Reading a lysine-rich helical surface: notes on a nanobody interface

The target in these notes is a core-binding (CB) domain-containing protein from Clostridiales bacterium. Domains of this family are best known from tyrosine recombinases, where they help hold DNA. The binder is a nanobody, a single antibody domain that meets its target mainly through three loops, CDR1, CDR2 and CDR3.

The site lies on helices and poses a mixed chemical problem. Lysines are plentiful, so much of the surface is positively charged, and their side chains are long and flexible. Among them sit an aspartate, a histidine, several tyrosines and a few small residues. A binder has to answer the positive charge, find something to hold beside the lone acid, and fit closely where the surface is small and flat. No laboratory measurement stands behind what follows: the structures and the binding outcomes alike were computed.

Target sequence: MTNKQLLNKMKNDMRMRNFSHYTYDSYLGKTKAIMKYFGEKKLEDVTTEELRRFLLKYLKDERKLGDRSINYYNSVIRFIYEVTLDKVLNKKQIPMRKQKKCVYKVLTKEELSTFFNVCDNFKFKTIFMLVYGS

Starting nanobody sequence: EVQLVESGGGLVQAGGSLRLSCVASGIITDDSYMAWYRQPPGNERDWVATIFEEEIDYADSVKGRFTVSRDNAKNTLYLQMNSLEPEDTATYYCWDADDDIWGQGTLVTVSS

The predicted pose of the binder on its target:
Amino acid sequence: MTNKQLLNKMKNDMRMRNFSHYTYDSYLGKTKAIMKYFGEKKLEDVTTEELRRFLLKYLKDERKLGDRSINYYNSVIRFIYEVTLDKVLNKKQIPMRKQKKCVYKVLTKEELSTFFNVCDNFKFKTIFMLVYGS
Amino acid sequence: EVQLVESGGGLVQAGGSLRLSCVASGIITDDSYMAWYRQPPGNERDWVATIFEEEIDYADSVKGRFTVSRDNAKNTLYLQMNSLEPEDTATYYCWDADDDIWGQGTLVTVSS
């Protein structure tokens, strides 16, 4: 299956599921980024080890993406292989990353100030994406 | 890594025009999957338009009035808005689907 054929089939698979326009665009954008990374290699020929390197060495180590973004790529990978390619994926070897959440504790005044400064942008970004990603 | 900054918003009368810019501070290639979204006051964020390479799609509500373009040499995405209506009042956001990065938004207010 060529990349063009895969993208066309994937578009139809997403339309069958009535994805929001945001989810549709997110999946297509990430699929095209995955295709760019693997170049001339057909995605059906990509091995589990190559997917692990994409998620860890490329996305985490080189691109410095956060765990939420990496998990979104993992969700897209699972959709590509299990839905569009109709292939069984070894999910144990490509686990979702545990996400850190801001944990509110009873803190001193100084610790509270530091915590809120670090957490404010993360909380707004997380809440924003949850509201607009559905 | 990539940061997006929108500009060009403001107050405009109905029937008027504005051009929004979205400047990326990182590397954007011509195969970046990018979009414009808008959030009307008190409402959810709505899709406006998407661009990928030469493919451009528009929401029905803006088709024929809005035009998206991209200048990869300047790492800039544009939204030309013509024939503005009060219903176009919103904060407009630039978005990069590859990395799921949003700009801070630029407010457009269309008075009747």
């Amino acid at each position: 299956m060529t990349n063009k054929q895969l993208l066309n089939k994937m578009k139809n698979d997403m339309r069958m599921r009535n994805f929001s326009h945001y989810t549709y665009d997110s999946y297509l954008g990430k699929t095209k980024a995955i295709m760019k990374y693997f170049g001339e290699k057909k995605l059906e020929d990509v091995t589990t080890e190559e997917l692990r390197r994409f998620l860890l060495k490329y996305l985490k180590d080189e691109r410095k993406l956060g765990d939420r973004s990496i998990n979104y790529y993992n969700s897209v990978i699972r959709f590509i292989y299990e839905v569009t390619l109709d292939k069984v994926l070894n999910k144990k070897q490509i686990p979702m990353r545990k996400q850190k959440k801001c944990v509110y504790k009873v803190l001193t005044k100084e610790e509270l100030s530091t915590f809120f400064n670090v957490c404010d942008n993360f909380k707004f970004k997380t809440i924003f994406m949850l509201v607009y990603g559905s | 890594e990539v940061q997006l900054v929108e500009s060009g918003g403001g107050l405009v009368q109905a029937g008027g025009s504005l051009r929004l810019s979205c400047v990326a501070s990182g590397i954007i290639t011509d195969d970046s999957y990018m979009a414009w979204y808008r959030q009307p006051p008190g409402n959810e964020r709505d899709w406006v338009a998407t661009i990928f390479e030469e493919e451009i799609d528009y929401a029905d509500s803006v088709k024929g009035r809005f035009t998206v373009s991209r200048d990869n040499a300047k790492n800039t995405l544009y939204l030309q808005m013509n024939s503005l209506e009060p219903e176009d009042t919103a904060t407009y956001y630039c978005w990069d689907a590859d990395d799921d990065i949003w700009g801070q938004g630029t407010l457009v207010t269309v008075s009747s």

Numbering runs straight along each chain as shown, not by an antibody scheme. In the starting model, the binder's Tyr33 and Trp95 lay near the target's Asp25, and its Asp31 faced the target's Lys36. Each design below was compared with the parent, the best design up to that point.

The first design carried p.Asp31Phe in CDR1, and was predicted to bind about as well as the parent. Asp31 had formed a salt bridge with the target's Lys36, while Phe31 made no lasting contact. Elsewhere the binder's Glu55 gained a salt bridge with the target's Lys11, which may have offset the loss. The parent was kept.

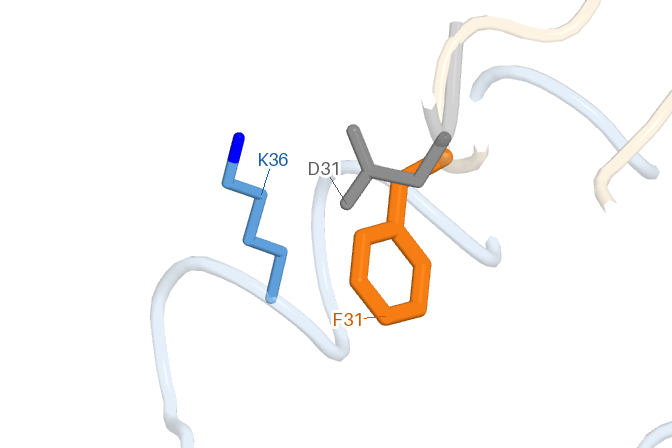
Close-up of p.Asp31Phe, with the old side chain in gray, the new one in orange and the target's Lys36 in blue. Throughout, dashed lines are the polar contacts of just the one model drawn; only those that persist from model to model count as bonds in the text.

The next substitution, p.Tyr33Glu, also fell in CDR1. The design was predicted to bind far worse, and the parent stayed. Tyr33 had hydrogen-bonded to the target's Asp25 and rested against Asp25, Leu28, Gly29 and Lys32. No reliable position could be modelled for Glu33. A likely reason is the loss of the aromatic ring, with a negative charge now placed near Asp25.

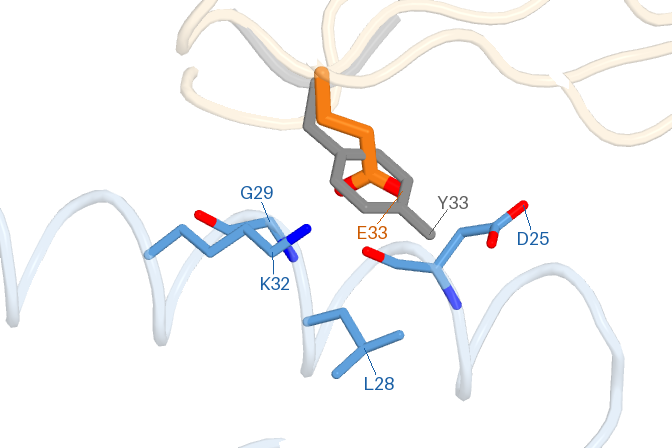
Close-up of p.Tyr33Glu, the variant laid onto the earlier design's pose, with the target's Asp25, Leu28, Gly29 and Lys32.

At the same position, p.Tyr33Lys gave another far poorer predicted binder, so the parent was unchanged. The same contacts with Asp25, Leu28, Gly29 and Lys32 were at stake, and again the model gave no trustworthy placement. Lysine could in principle pair with Asp25, but it has no ring. Taken with the glutamate result, this suggests that the aromatic surface mattered more than the sign of the charge.

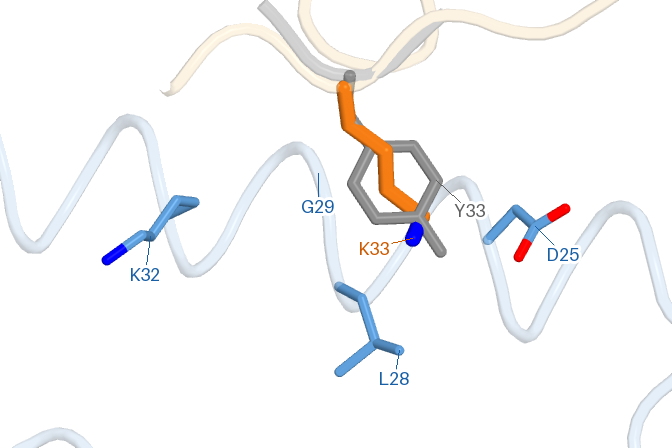
Close-up of p.Tyr33Lys, with the target's Asp25, Leu28, Gly29 and Lys32.

In CDR3, p.Ala97Lys was predicted to bind far worse than the parent, which was retained. Ala97 is small, and its backbone had hydrogen-bonded to the target's Lys30. The placement of Lys97 was too uncertain to read contacts from. A long, positively charged side chain beside Lys30 would plausibly be unwelcome, through both size and repulsion.

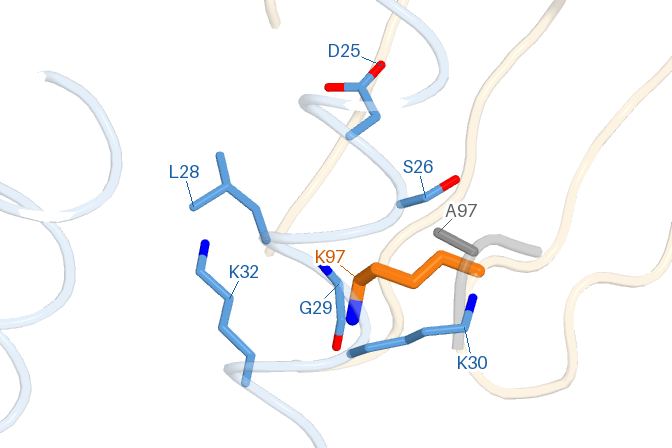
Close-up of p.Ala97Lys, the variant laid onto the earlier design's pose, with the target's Asp25, Ser26, Leu28, Gly29, Lys30 and Lys32.

With p.Phe52Tyr, in CDR2, the design was a better predicted binder and became the new parent. Both rings lay against the target's Lys32, and the modelled pose shifted somewhat. The listed contact did not change, so it cannot explain the gain. Tyrosine does add a polar hydroxyl to the ring, which may suit these charged surroundings.

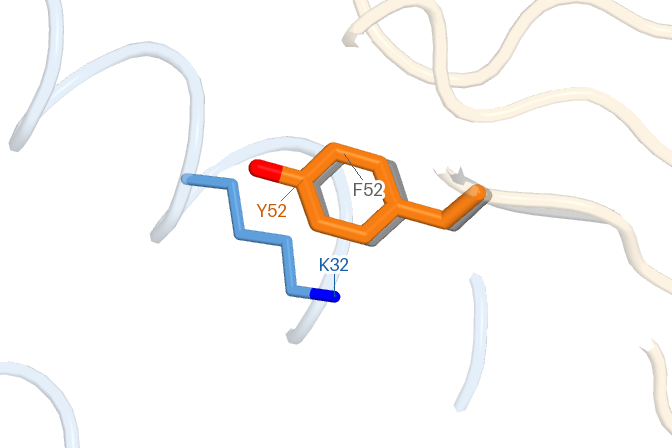
Close-up of p.Phe52Tyr, with the target's Lys32.

Tyr52 was therefore present when p.Glu55Met was introduced, also in CDR2. This design was predicted to bind worse, and was not carried forward. Glu55 had only grazed the target's Lys32, and Met55 only grazed Lys11. The contacts were slight in both cases, but removing a negative charge from a lysine-rich area is a plausible cost.

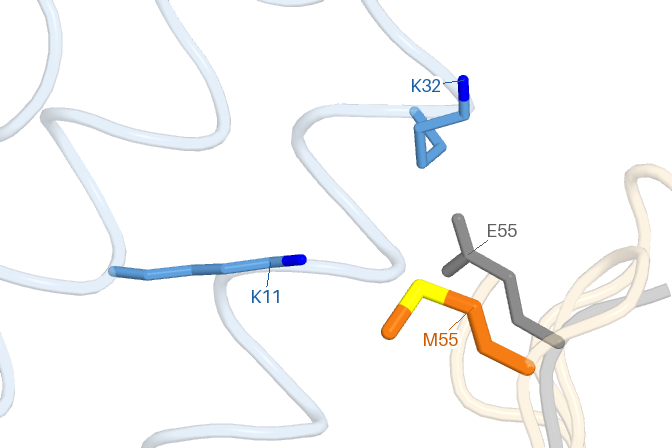
Close-up of p.Glu55Met, with the target's Lys11 and Lys32.

Three substitutions then came together: p.Asp31Lys in CDR1, p.Glu55Arg in CDR2 and p.Trp95Phe in CDR3. The combination was predicted to bind far worse, and the parent stood. Asp31 had paired with the target's Lys36, Glu55 had lightly touched Lys32, and Trp95 had covered Tyr22, Asp25 and Ser26. None of the new residues was placed reliably. Two acids had become bases facing a positive surface, a likely source of repulsion, but the loss cannot be divided among the three.

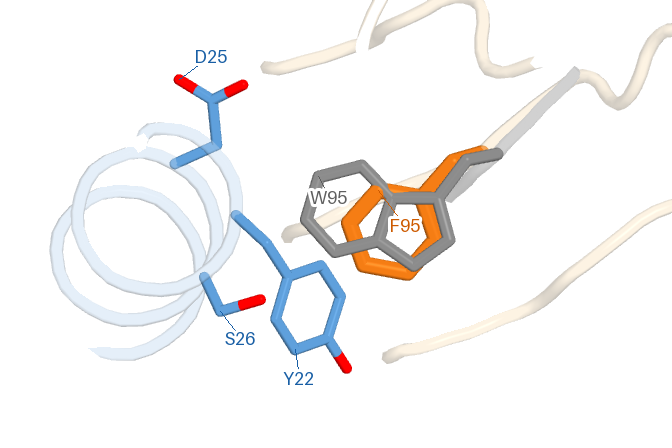
Close-up of p.Trp95Phe, with the target's Tyr22, Asp25 and Ser26.

Another triple design changed only CDR3, with p.Trp95Ser, p.Asp98Tyr and p.Asp100Ile. It too was a far poorer predicted binder, and the parent remained. In the parent, Trp95 covered Tyr22, Asp25 and Ser26 of the target, the backbone of Asp98 hydrogen-bonded to Tyr73, and Asp100 hydrogen-bonded to Tyr22. No dependable arrangement of the new loop emerged. Losing the broad tryptophan surface may have contributed, though the share of each substitution is unknown.

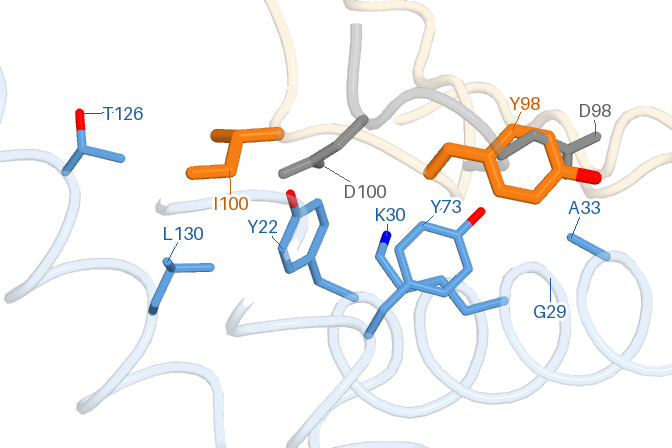
Close-up of p.Asp98Tyr and p.Asp100Ile, with the target's Tyr22, Gly29, Lys30, Ala33, Tyr73, Thr126 and Leu130.

Taken alone, p.Asp100Gly in CDR3 was predicted to bind about as well as the parent, which was left as it was. The hydrogen bond from Asp100 to the target's Tyr22 disappeared, and Gly100 made only slight contact with Lys30. Nearby, the binder's Asp98 gained a salt bridge with Arg63 and a hydrogen bond to Tyr73. These new polar contacts may have compensated.

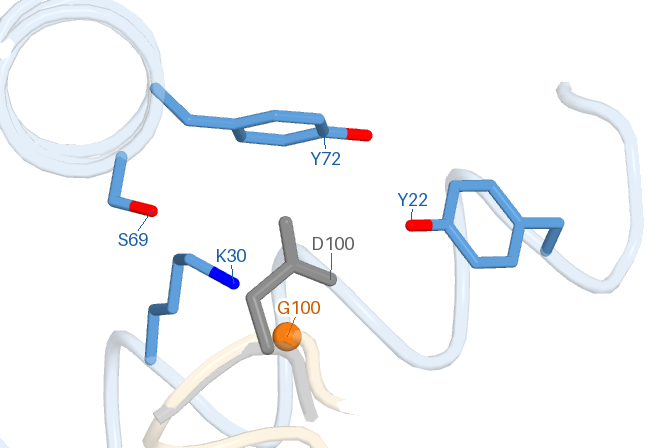
Close-up of p.Asp100Gly, with the target's Tyr22, Lys30, Ser69 and Tyr72.

The CDR3 substitution p.Trp95Met was predicted to bind worse, and the parent was kept. Trp95 had covered the target's Tyr22, Asp25 and Ser26, whereas Met95 reached only Tyr22. The backbone hydrogen bond from Ala97 to Lys30 was also lost. The binder's Tyr37 gained hydrogen bonds to the backbone of His21 and Tyr22, evidently without making up the difference. Methionine is greasy but not aromatic, and the loss of the ring is a reasonable explanation.

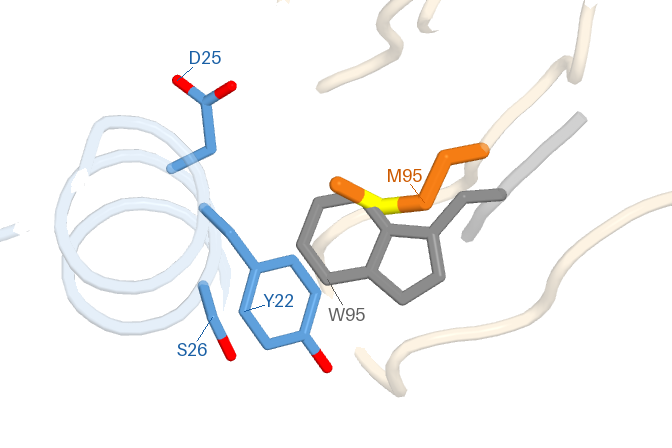
Close-up of p.Trp95Met, with the target's Tyr22, Asp25 and Ser26.

In CDR2, p.Thr50Leu made a far poorer predicted binder, and was dropped. Thr50 had hydrogen-bonded to the target's Asp25, while Leu50 scarcely met it, and the modelled pose moved. Leucine cannot form a side-chain hydrogen bond, so a nonpolar group probably left the aspartate without a partner.

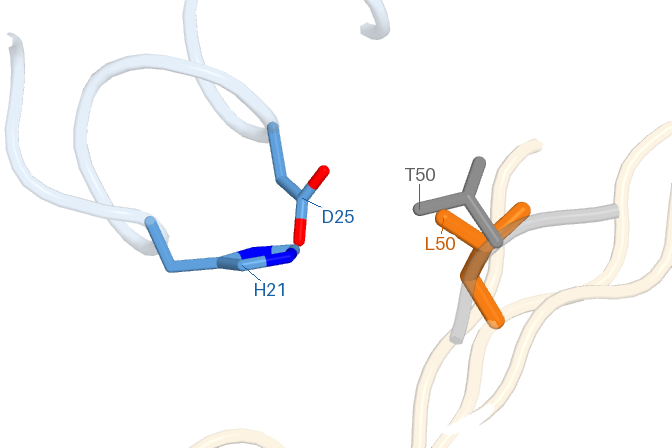
Close-up of p.Thr50Leu, with the target's His21 and Asp25.

The substitution p.Asp98Val, in CDR3, gave a better predicted binder, which became the parent alongside the retained Tyr52. The backbone of Asp98 had hydrogen-bonded to the target's Tyr73; Val98 instead rested on Gly29, and the pose shifted. Thr50 now also lay against Asp25, and Tyr37 exchanged a hydrogen bond to Asp25 for one to the backbone of Tyr22. A compact nonpolar side chain may suit the small residues here, although the wider shift makes the cause uncertain.

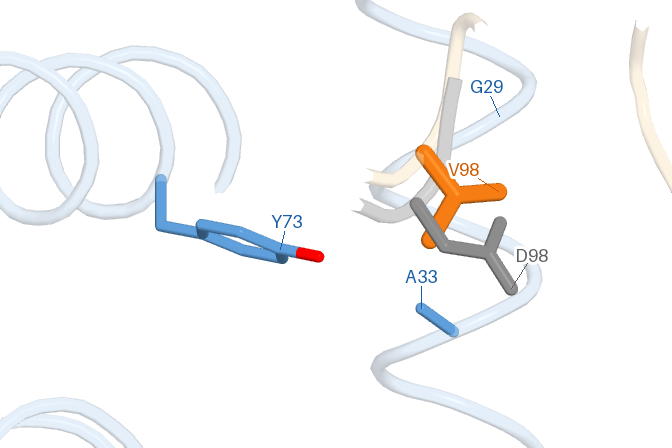
Close-up of p.Asp98Val, with the target's Gly29, Ala33 and Tyr73.

Returning to CDR2, p.Tyr52Trp was predicted to bind about as well as its parent, and Tyr52 was kept. Either residue laid an aromatic ring on the target's Lys32. Since both rings also carry a polar group, the similar outcome is unsurprising.

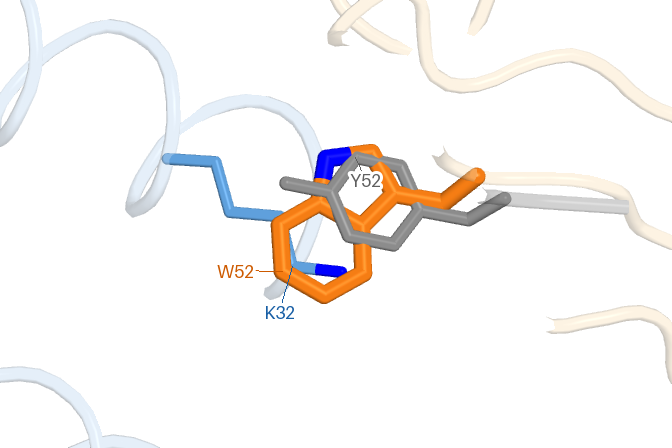
Close-up of p.Tyr52Trp, with the target's Lys32.

Near the end of CDR3, p.Ile101Gln left predicted binding about the same, and the parent did not change. Neither Ile101 nor Gln101 held a steady contact with the target, which fits the outcome. Around it, Val98 moved from the target's Gly29 to Ala33, and the salt bridge between the binder's Glu55 and Lys11 was lost.

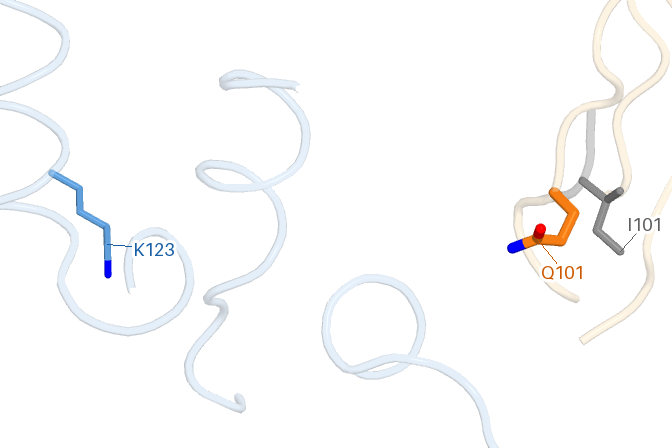
Close-up of p.Ile101Gln, with the target's Lys123.

For p.Ala97Glu, in CDR3, binding was predicted to be far worse, and Ala97 was retained. On paper the new contacts looked attractive: Glu97 formed a salt bridge with the target's Lys30, hydrogen-bonded to that residue's backbone and lay on Gly29. Val98, however, lost its own contact with Gly29. The listed contacts do not account for so large a loss. Because lysine had also failed here, the size of the side chain may matter more than its charge.

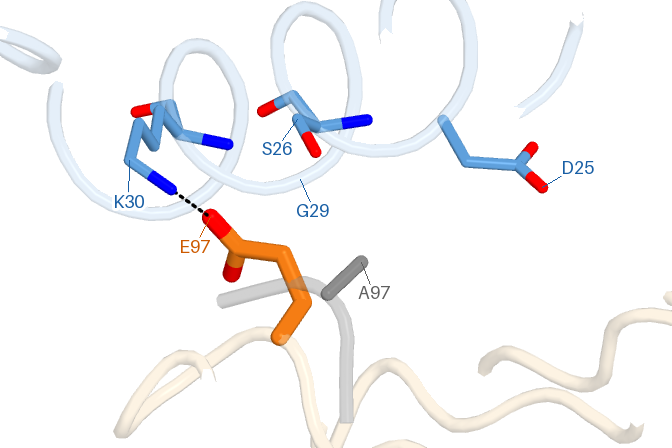
Close-up of p.Ala97Glu, with the target's Asp25, Ser26, Gly29 and Lys30.

One further design joined p.Asp31Gln in CDR1, p.Thr50Arg in CDR2 and p.Trp95Tyr in CDR3. It was predicted to bind better, and all three substitutions were carried forward with Tyr52 and Val98. Asp31 had hardly met the target's Lys36, and Gln31 made no steady contact. Thr50 had hydrogen-bonded to Asp25 and lain against it; Arg50 formed a salt bridge with Asp25, hydrogen-bonded to His21 and rested on Tyr24. Tyr95 kept the contact with Tyr22 but gave up those with Asp25 and Ser26.

There were losses too, including the backbone hydrogen bond from Ala97 to Lys30 and the salt bridge from Asp99 to Arg63. Arginine's positive charge beside Asp25 offers a plausible reason for the gain, but no design separated the three substitutions.

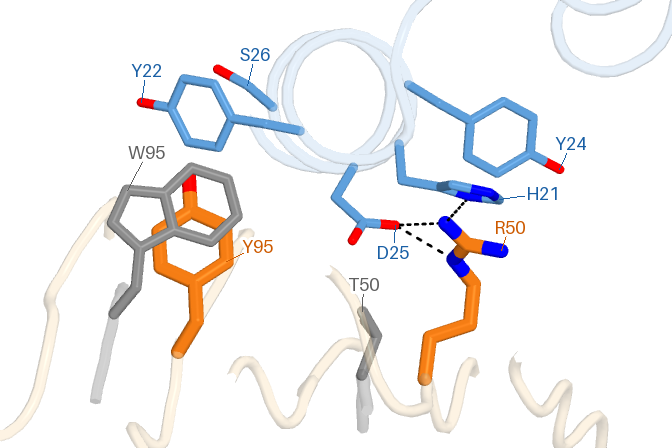
Close-up of p.Trp95Tyr and p.Thr50Arg, with the target's His21, Tyr22, Tyr24, Asp25 and Ser26.

Against this parent, p.Tyr33Arg in CDR1, p.Glu53Tyr in CDR2 and p.Val98Thr in CDR3 were combined. The design was predicted to bind far worse, and the parent was kept. Tyr33 had held Asp25, Leu28, Gly29 and Lys32 of the target, Glu53 had formed a salt bridge with Lys32, and Val98 had lain on Lys32 and Ala33. The new residues had no settled positions. Losing the ring at 33 and the acid at 53 could both have hurt, but their effects cannot be separated.

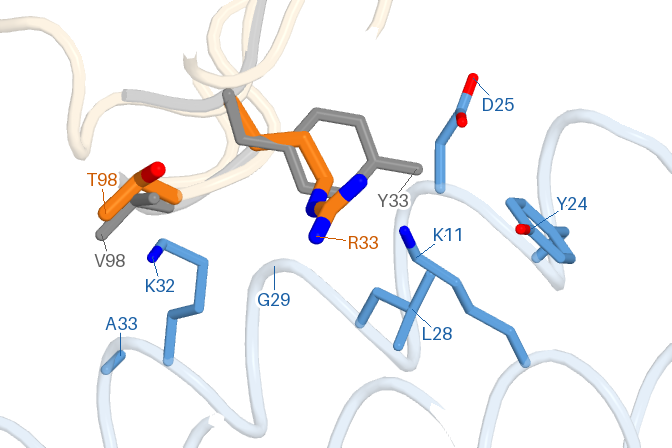
Close-up of p.Tyr33Arg and p.Val98Thr, the variant laid onto the earlier design's pose, with the target's Lys11, Tyr24, Asp25, Leu28, Gly29, Lys32 and Ala33.

A different trio, p.Tyr33Asn and p.Ala35Glu in CDR1 with p.Tyr95Thr in CDR3, was likewise a far poorer predicted binder, and nothing was carried forward. Tyr33 had made the contacts already described, Ala35 had only brushed the target's Asp25, and Tyr95 had lain on Tyr22. The modelled placement was again unreliable. Two aromatic rings were lost and an acid was added near Asp25, each a plausible cost, with no way to rank them.

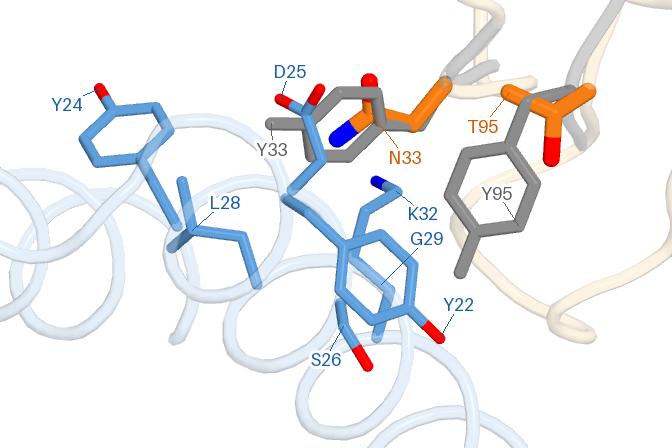
Close-up of p.Tyr33Asn and p.Tyr95Thr, the variant laid onto the earlier design's pose, with the target's Tyr22, Tyr24, Asp25, Ser26, Leu28, Gly29 and Lys32.

The best design was therefore the parent of those last two combinations, carrying p.Asp31Gln, p.Thr50Arg, p.Phe52Tyr, p.Trp95Tyr and p.Asp98Val. It was predicted to bind far better than the starting nanobody, with a confidently modelled interface.

Best nanobody sequence: EVQLVESGGGLVQAGGSLRLSCVASGIITDQSYMAWYRQPPGNERDWVARIYEEEIDYADSVKGRFTVSRDNAKNTLYLQMNSLEPEDTATYYCYDAVDDIWGQGTLVTVSS

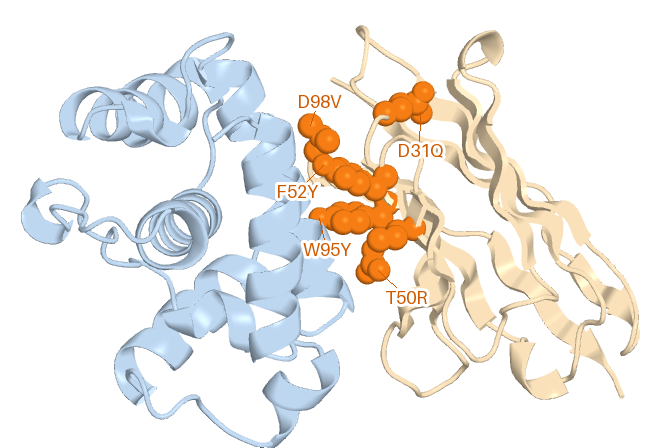
The whole final complex, target in pale blue and binder in pale orange, with the side chains that differ from the start shown as orange spheres.

What, then, does this target want from a binder? The predictions favor tyrosine at binder position 33, where it meets Asp25, Leu28, Gly29 and Lys32. Glutamate and lysine each failed there alone, and arginine and asparagine failed within combinations. They also favor an aromatic residue at 95, against the target's Tyr22. Methionine was worse by itself, but the choice between tryptophan and tyrosine was never isolated, and phenylalanine appeared only in a losing group.

Position 50 needs a polar partner for Asp25. Leucine was far worse there, and arginine is promising, though it arrived with two other changes. At 52, a ring with a polar group looks best for covering Lys32: tyrosine improved on phenylalanine, and tryptophan matched it. The acids at 53 and 55 suit the neighboring lysines, with the support for 55 being firmer because methionine was tested there alone.

In CDR3, the predictions favor keeping alanine at 97, since both longer, charged replacements failed. They favor valine over aspartate at 98, while tyrosine and threonine there were seen only in losing combinations. Positions 31, 100 and 101 tolerated the single changes tried, which does not make every residue safe there. The things to avoid are losing the ring at 33, placing a nonpolar side chain beside Asp25 at 50, and crowding position 97, even when the newcomer appears to gain a salt bridge.